Mutating an antibody Fv against a WWE domain-containing protein

The target is a WWE domain-containing protein from Mucorineae, possibly a single domain of it.

Target sequence: MAVEWVYASGSNWVRFDVESQHIIEELWLRDAATWFNSQSFRGPVYVDTSEMVVMYGSTAYTIARRSL

Starting Fv, numbered sequentially along each chain: VH: QVQLVQSGAEVKKPGASVKVSCKASGYTSTNGSMHWVRQAPGQGLEWMGRIHLYDGETKYAPRLQDRVTMTRDTSTSTVYMELSSLRSEDTAVYYCARGAFGYSGFFAYWGQGTTVTVSS VL: DVVMTQSPLSLPVTLGQPASISCKSSQSLDYLGYDWNLNWFQQRPGQSPRRLIYEVSNRDSGVPDRFSGSGSGTDFTLKISRVEAEDVGVYYCMQRYESPYTFGQGTRLEIK

Predicted structure:
């Protein structure tokens, strides 16, 4: 089943770029967290799939894994 | 100020179940997770699992997967950990610990602990 | 599971002297060039654990600067530059590289 990774921007869910989604899926399988450079944010983000959050700078965004 | 307040001590017989609560106060976000960590007498710390506060999704340590259930009640900001088929080796202090929304808050807040004693 | 091994397990120290605690992981905690998956906790007698250091080297709020963390890969160290009476307790490292999260066995620090 296909899945997508999204983050909450205001009242909208925004899809991550494809490479970010691959990294986030790998983290999710391990219940883990890491820093990586994300095209969606044009820079370094911290993603914690155990907490379902992405950090960009000092701002936190809820993330979600959705079935397509 | 974040506080995590747990339910009181429990004494149980082998084969029974125990349900420990952890009530959070001092923040309004439903983001992040609550984790449970236990400590047998004179022993180290063992991570048991976590529950996402937003959607209730759980992940459990494989050693406990068949016996542990975590739930939450968002209306009371309370999470629960239930451990079934208790054995004497489950005698421990059970802690809730808050995962934080953000990288700097993970396990920054711990409950006071709940002593569970399993004896015949 | 990632195994975390601490040494020493018992650490008697004279007041005012330095202390050092080693934590080794059974596999590298580095992921995609990032190795910030190691935390340190303090448990004073009769109390809940308290986070001291997150992401290898960052002190938590209210943690005195005599505490420092360092390391990478599989080898990590917690140092106390001058031990004080309030430092008595058990210290744990913990990995967040993958679930299940695992702790070291603990290092009991005592004043001798």
């Amino acid at each position: 089943m296909a899945v997508e990774w999204v983050y909450a921007s205001g009242s909208n869910w925004v899809r991550f770029d494809v490479e970010s989604q691959h990294i986030i899926e790998e983290l999710w399988l391990r219940d883990a967290a890491t820093w990586f450079n994300s095209q969606s944010f044009r820079g370094p983000v911290y993603v914690d799939t155990s907490e379902m959050v992405v950090m960009y700078g000092s701002t936190a965004y809820t993330i979600a894994r959705r079935s397509l | 100020q974040v506080q995590l307040v747990q339910s009181g001590a429990e004494v149980k017989k082998p084969g029974a179940s125990v349900k420990v609560s952890c009530k959070a106060s001092g923040y309004t976000s439903t983001n992040g997770s609550m984790h449970w960590v236990r400590q047998a007498p004179g022993q180290g710390l063992e991570w048991m699992g976590r529950i996402h506060l937003y959607d209730g999704e759980t992940k459990y340590a494989p050693r406990l997967q068949d016996r542990v259930t975590m739930t939450r009640d968002t209306s009371t900001s309370t999470v629960y950990m239930e451990l079934s088929s208790l054995r004497s080796e489950d005698t421990a202090v059970y802690y809730c610990a808050r995962g934080a929304f953000g990288y700097s808050g993970f396990f920054a807040y711990w409950g006071q602990g709940t002593t569970v004693t399993v004896s015949s | 599971d990632v195994v975390m091994t601490q040494s020493p397990l018992s650490l008697p120290v004279t007041l005012g002297q330095p202390a050092s605690i080693s934590c080794k992981s059974s596999q590298s905690l580095d992921y995609l060039g990032y190795d910030w998956n190691l935390n340190w906790f303090q448990q004073r007698p009769g109390q809940s654990p308290r986070r001291l250091i997150y992401e290898v080297s960052n002190r938590d709020s209210g943690v005195p600067d005599r505490f420092s963390g360092s390391g990478s890969g599989t080898d990590f160290t917690l140092k106390i530059s001058r031990v004080e009476a309030e430092d008595v307790g058990v210290y744990y490292c913990m990995q967040r590289y993958e679930s299940p999260y695992t702790f070291g066995q603990g290092t009991r620090l005592e004043i001798k």

All structures and effects on binding described here are computed, and none has been tested by experiment.

1. Per the model, binding after heavy-chain F101->L and light-chain R96->M moves downward relative to the starting design, which remains the incumbent. Heavy-chain F101 rests against target V53 and A60, whereas leucine finds no lasting partner. Light-chain R96 forms a salt bridge with target D48, whereas the uncharged methionine only grazes target A32. Either the lost nonpolar packing or the lost charge pair could account for the decline.

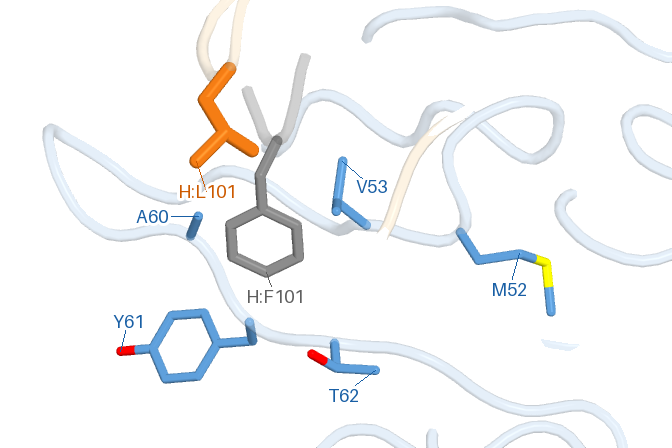
Heavy-chain F101->L, with the old side chain in gray, the new one in orange and target residues, including V53 and A60, in blue. Here and below, any dashes link polar atoms that lie close in one sampled model; only those that persist from model to model count as bonds in the text.

2. With heavy-chain R50->M and Y103->H, interaction with the target is predicted to be strongly disfavoured. In the incumbent, heavy-chain R50 pairs with the carboxylate of target D31, and heavy-chain Y103 lies against target W35, Y46 and M55. Methionine cannot supply the charge, and histidine offers a smaller, more polar ring. The variant cannot be placed reliably on the target, so these explanations rest on the old contacts alone.

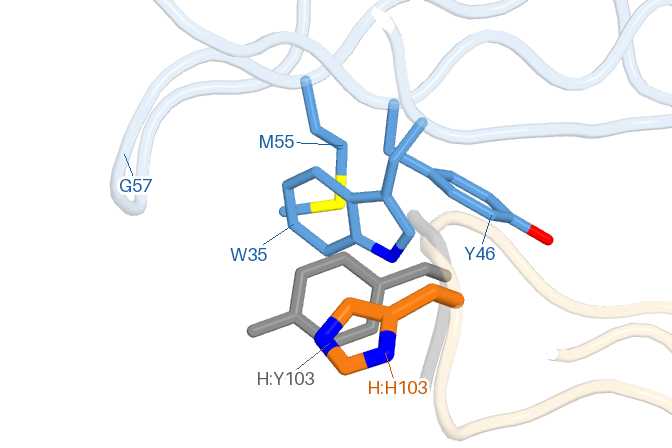
Heavy-chain Y103->H beside target W35, Y46, M55 and G57.

3. By the model's reckoning, the variant carrying heavy-chain R50->S, F101->L and Y103->L with light-chain Y31->N is a weaker binder than the incumbent. Light-chain Y31 hydrogen-bonds to target E26 and covers target L27, R30 and T34, a largely helical surface that asparagine is probably too small to span. The heavy-chain mutations remove the charge facing target D31 and the rings facing the target's strands. No dependable binding geometry emerges, and the loss cannot be assigned to any one mutation.

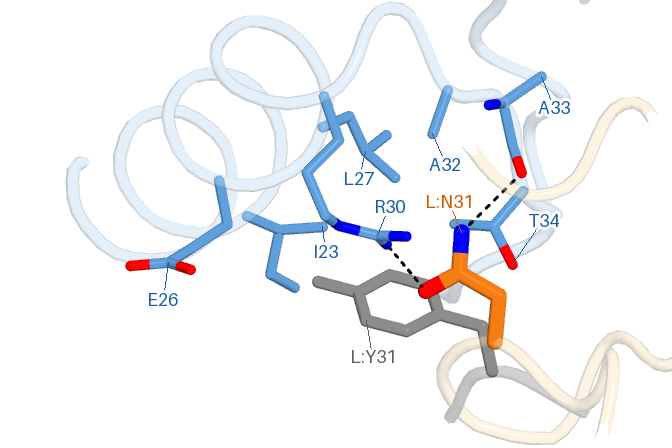
Light-chain Y31->N among target residues including E26, L27, R30 and T34.

4. Under heavy-chain Y103->D and light-chain L32->T, predicted binding is worse. Both original side chains meet largely nonpolar surfaces: the tyrosine at target W35, Y46 and M55, and the leucine at target I23. Aspartate is costly to strip of water, and threonine is shorter and more polar than leucine. A polarity mismatch is plausible, although the variant's position on the target is too uncertain to show it.

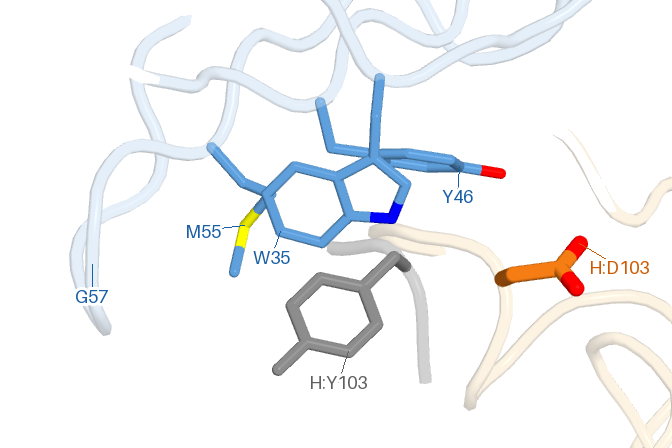
Heavy-chain Y103->D beside target W35, Y46, M55 and G57.

5. Per the model, binding after heavy-chain Y103->M alone moves neither clearly up nor down, and the incumbent stays. Tyrosine's packing against target W35, Y46 and M55 shrinks to a faint contact with M55, so the contacts do not explain the tolerance. The ring appears dispensable, at least when a flexible nonpolar side chain replaces it. This cautions against blaming the earlier declines on its loss alone.

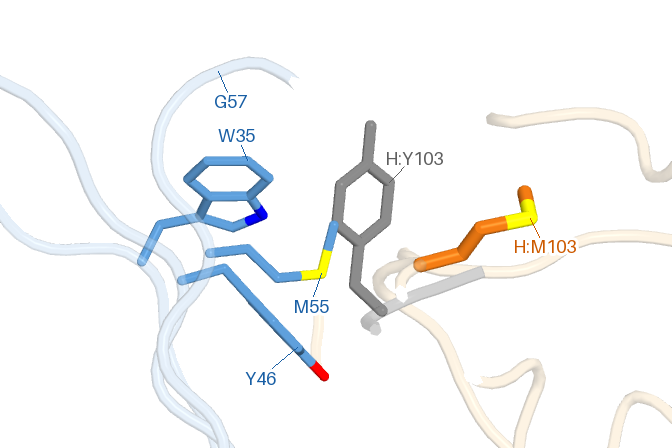
Heavy-chain Y103->M beside target W35, Y46, M55 and G57.

6. With heavy-chain H52->M, K59->H and Y103->E plus light-chain Y34->I, interaction is expected to be strongly disfavoured. In the incumbent, heavy-chain H52 and K59 hydrogen-bond to the target backbone at S50 and L29 respectively. The lysine also leans on target D31, and light-chain Y34 on target W35. The mutations may break those bonds while bringing a negative charge to a nonpolar patch, but the model settles on no trustworthy arrangement from which to read new contacts.

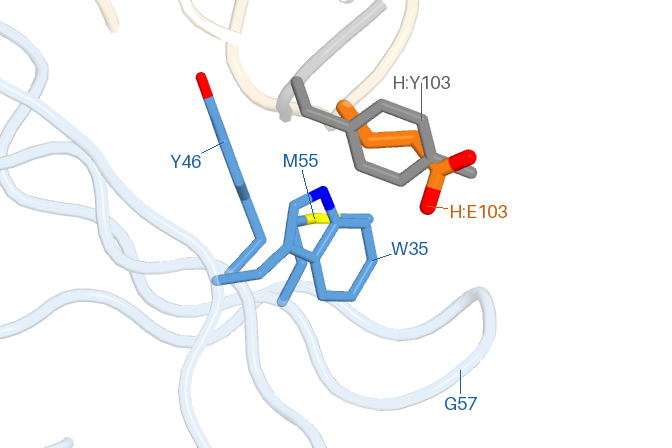
Heavy-chain Y103->E beside target W35, Y46, M55 and G57.

7. By the model's reckoning, the variant with heavy-chain S33->A and A100->S is a stronger binder, and it becomes the incumbent. Heavy-chain S33 hydrogen-bonds to target E51 through its backbone and side chain; alanine instead makes a backbone-to-backbone bond with target S50. Heavy-chain position 100 only brushes target E51 before and after. Removing the hydroxyl at heavy-chain position 33 may let the main chain sit better against this target loop, though neither mutation is tested alone.

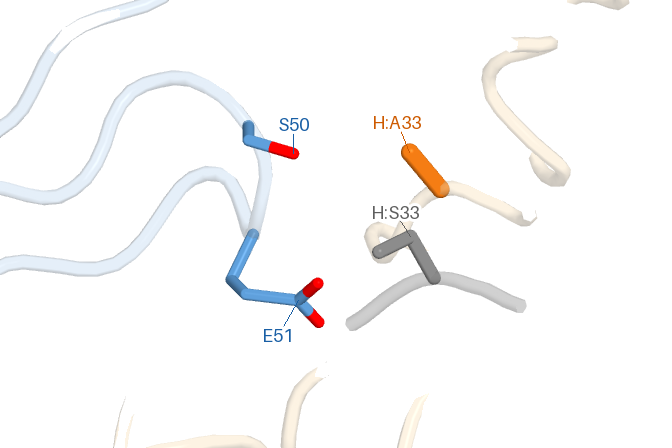
Heavy-chain S33->A beside target S50 and E51.

8. Under heavy-chain A33->S, G102->A and Y103->T with light-chain Y97->F, computed binding is worse. The restored serine bonds to target S50 and E51, and light-chain F97 keeps the backbone bond to target R30. Heavy-chain A102 and T103 merely skim target M55, giving up the tyrosine's broad packing and the bond it makes in the incumbent to the backbone of target G57. Hydrogen bonds around target S50 and E51 rearrange, and heavy-chain K59 loses its links to target L29 and D31. The cost may therefore be spread over several sites.

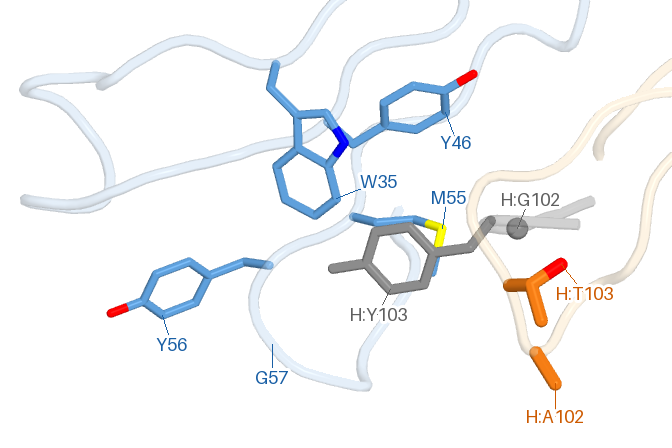
Heavy-chain Y103->T and G102->A near target W35, Y46, M55, Y56 and G57.

9. Per the model, binding after heavy-chain R50->D moves downward from the incumbent. The salt bridge with target D31 gives way to a close approach of like charges, and heavy-chain K59 loses its own salt bridge to that aspartate along with its bond to target L29. New contacts elsewhere, including a hydrogen bond from light-chain Y101 to target D31, do not compensate. As a lone mutation, this is good evidence that a negative charge is unwelcome opposite target D31.

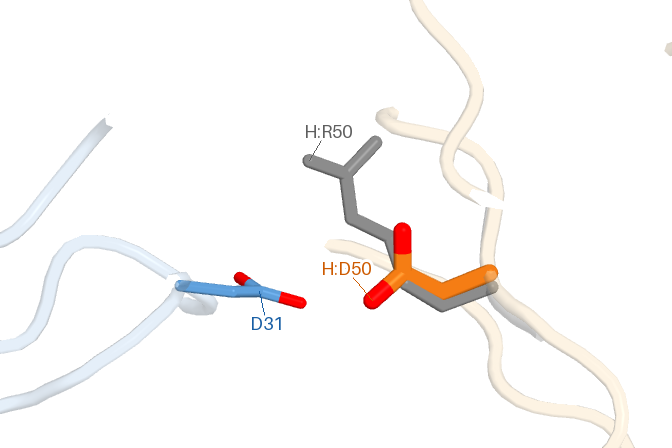
Heavy-chain R50->D beside target D31.

10. With light-chain W36->N, interaction is predicted to be favoured, and the mutation joins the incumbent. Tryptophan lies against target W35, whereas asparagine hydrogen-bonds to the backbone of target A33. Elsewhere, heavy-chain H52 gains packing against target S50 and M52, while heavy-chain K59 loses its packing against target D31. A small amide that satisfies a strand's backbone seems to suit this spot better than a bulky ring, though the wider adjustment may contribute.

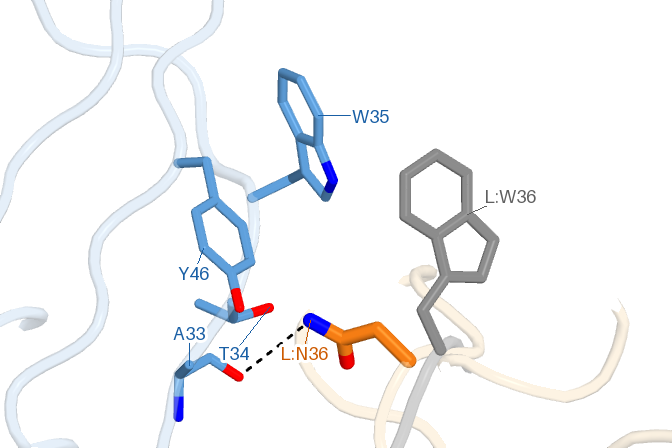
Light-chain W36->N beside target A33, T34, W35 and Y46.

11. By the model's reckoning, the variant combining heavy-chain G32->H with light-chain Y31->W, Y34->L and R96->H is a weaker binder than the incumbent. Packing largely survives: light-chain W31 covers the same target residues as tyrosine, light-chain L34 still meets target W35, and heavy-chain H32 now presses against target E51. However, light-chain position 31 loses its hydrogen bond to target E26, and light-chain H96 scarcely reaches target A32, forfeiting the salt bridge to target D48. That bridge also disappears in step 1, making it a plausible but unisolated cause.

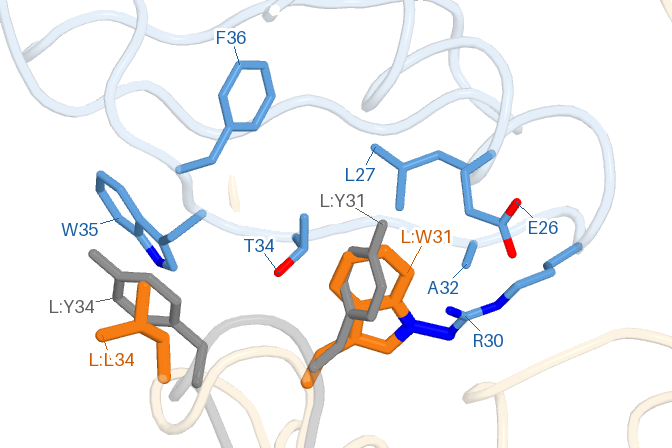
Light-chain Y31->W and Y34->L among target residues including E26, L27, R30, T34 and W35.

12. Under heavy-chain H52->Y and F106->L with light-chain Y31->F and E98->Q, modelled binding is better, and all four mutations enter the incumbent. Heavy-chain Y52 keeps histidine's packing against target S50 and M52 and extends to target W28 and T49, hydrogen-bonding to the tryptophan and to the threonine's backbone. Heavy-chain L106 remains marginal at target S50, light-chain Q98 still lies against target R30, and light-chain F31 retains its packing without the bond to target E26. The longer reach of heavy-chain Y52 is the likeliest source of the gain, but this step cannot establish that.

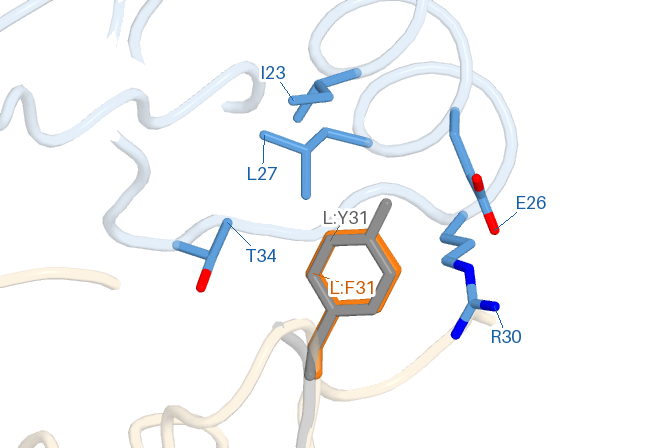
Light-chain Y31->F beside target I23, E26, L27, R30 and T34.

13. Per the model, binding after heavy-chain Y54->N stays about level with the incumbent, which is retained. Neither side chain keeps up a contact with the target. Although the position belongs to the same loop as heavy-chain Y52, it appears to lie outside the working interface.

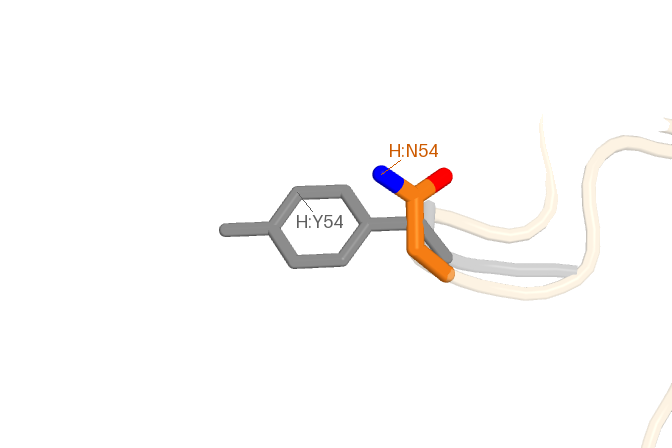
Heavy-chain Y54->N, with no target residue near enough to draw.

14. With light-chain F31->Y, interaction is expected to be essentially unaffected, and the incumbent keeps phenylalanine. The returning hydroxyl restores the hydrogen bond to target E26, while the ring still covers target L27, R30 and T34. The bond perhaps only repays the cost of taking its partners out of water. This reversal also suggests that light-chain Y31->F contributes little to the gain in step 12.

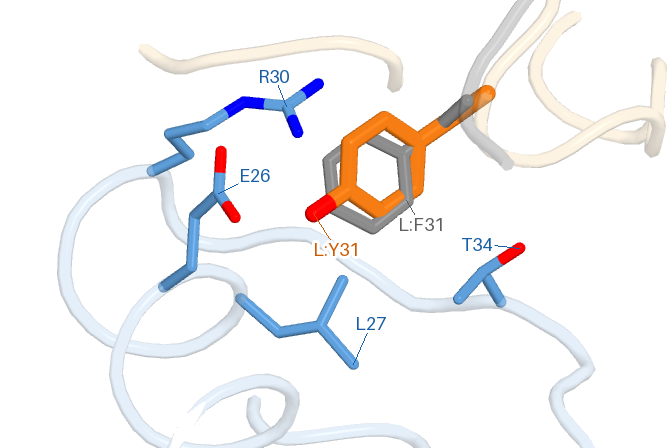
Light-chain F31->Y beside target E26, L27, R30 and T34.

15. By the model's reckoning, the variant with heavy-chain H35->L and G99->H is a far weaker binder than the incumbent. Heavy-chain H35 hydrogen-bonds to target S50, while leucine makes no persistent contact. Heavy-chain G99 bonds to target E51 through its backbone, while histidine only rests against that glutamate. Heavy-chain Y52 also loses its bond to target W28, and light-chain E55 its bond to target Y46. Lost polar contacts and added bulk may together unseat the target loop and disturb more distant sites.

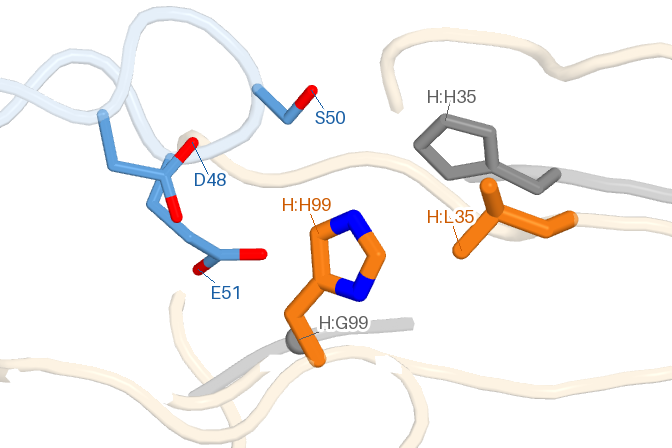
Heavy-chain G99->H and H35->L near target D48, S50 and E51.

The best design is the incumbent from step 12, predicted to bind far better than the start and with a confidently modelled interface. It carries heavy-chain S33->A, H52->Y, A100->S and F106->L, and light-chain Y31->F, W36->N and E98->Q.

Final sequence: VH: QVQLVQSGAEVKKPGASVKVSCKASGYTSTNGAMHWVRQAPGQGLEWMGRIYLYDGETKYAPRLQDRVTMTRDTSTSTVYMELSSLRSEDTAVYYCARGSFGYSGLFAYWGQGTTVTVSS VL: DVVMTQSPLSLPVTLGQPASISCKSSQSLDFLGYDNNLNWFQQRPGQSPRRLIYEVSNRDSGVPDRFSGSGSGTDFTLKISRVEAEDVGVYYCMQRYQSPYTFGQGTRLEIK

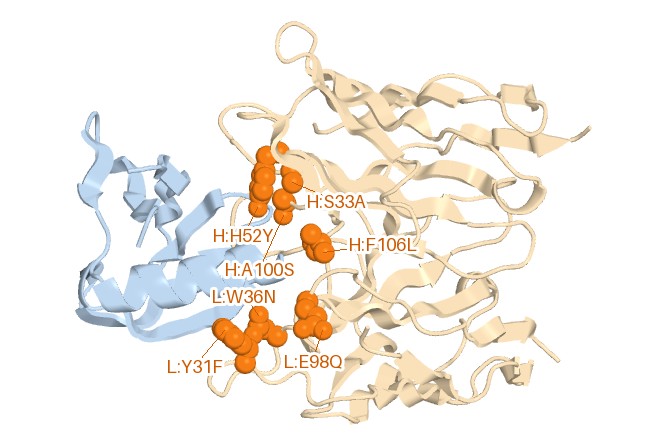
The whole final complex, with the target in pale blue, the binder in pale orange and side chains that differ from the start as orange spheres.

The predictions favour a binder that answers the target's acidic residues with positive charge: heavy-chain R50 and K59 at target D31, light-chain R96 at target D48, and heavy-chain R98 at target E51. Of these, only heavy-chain R50 is probed alone. Around target S50 and E51, they favour small residues that bond through the backbone, heavy-chain A33 and G99, together with the polar heavy-chain H35 and a tyrosine at heavy-chain position 52 that reaches target W28. At light-chain position 36, they prefer a small amide bonding to the backbone of target A33 over tryptophan.

For packing, the favoured design sets a ring against the target helix at light-chain position 31, where phenylalanine and tyrosine serve about equally. Heavy-chain F101 covers target V53 and A60, and heavy-chain position 103 accepts tyrosine or methionine near target M55. The predictions argue against an acid facing target D31. On the less direct evidence of combined mutations, they also discourage acidic or small polar residues at heavy-chain position 103, removing the charge of light-chain R96, and adding bulk at heavy-chain G99 while giving up the hydrogen bond of heavy-chain H35.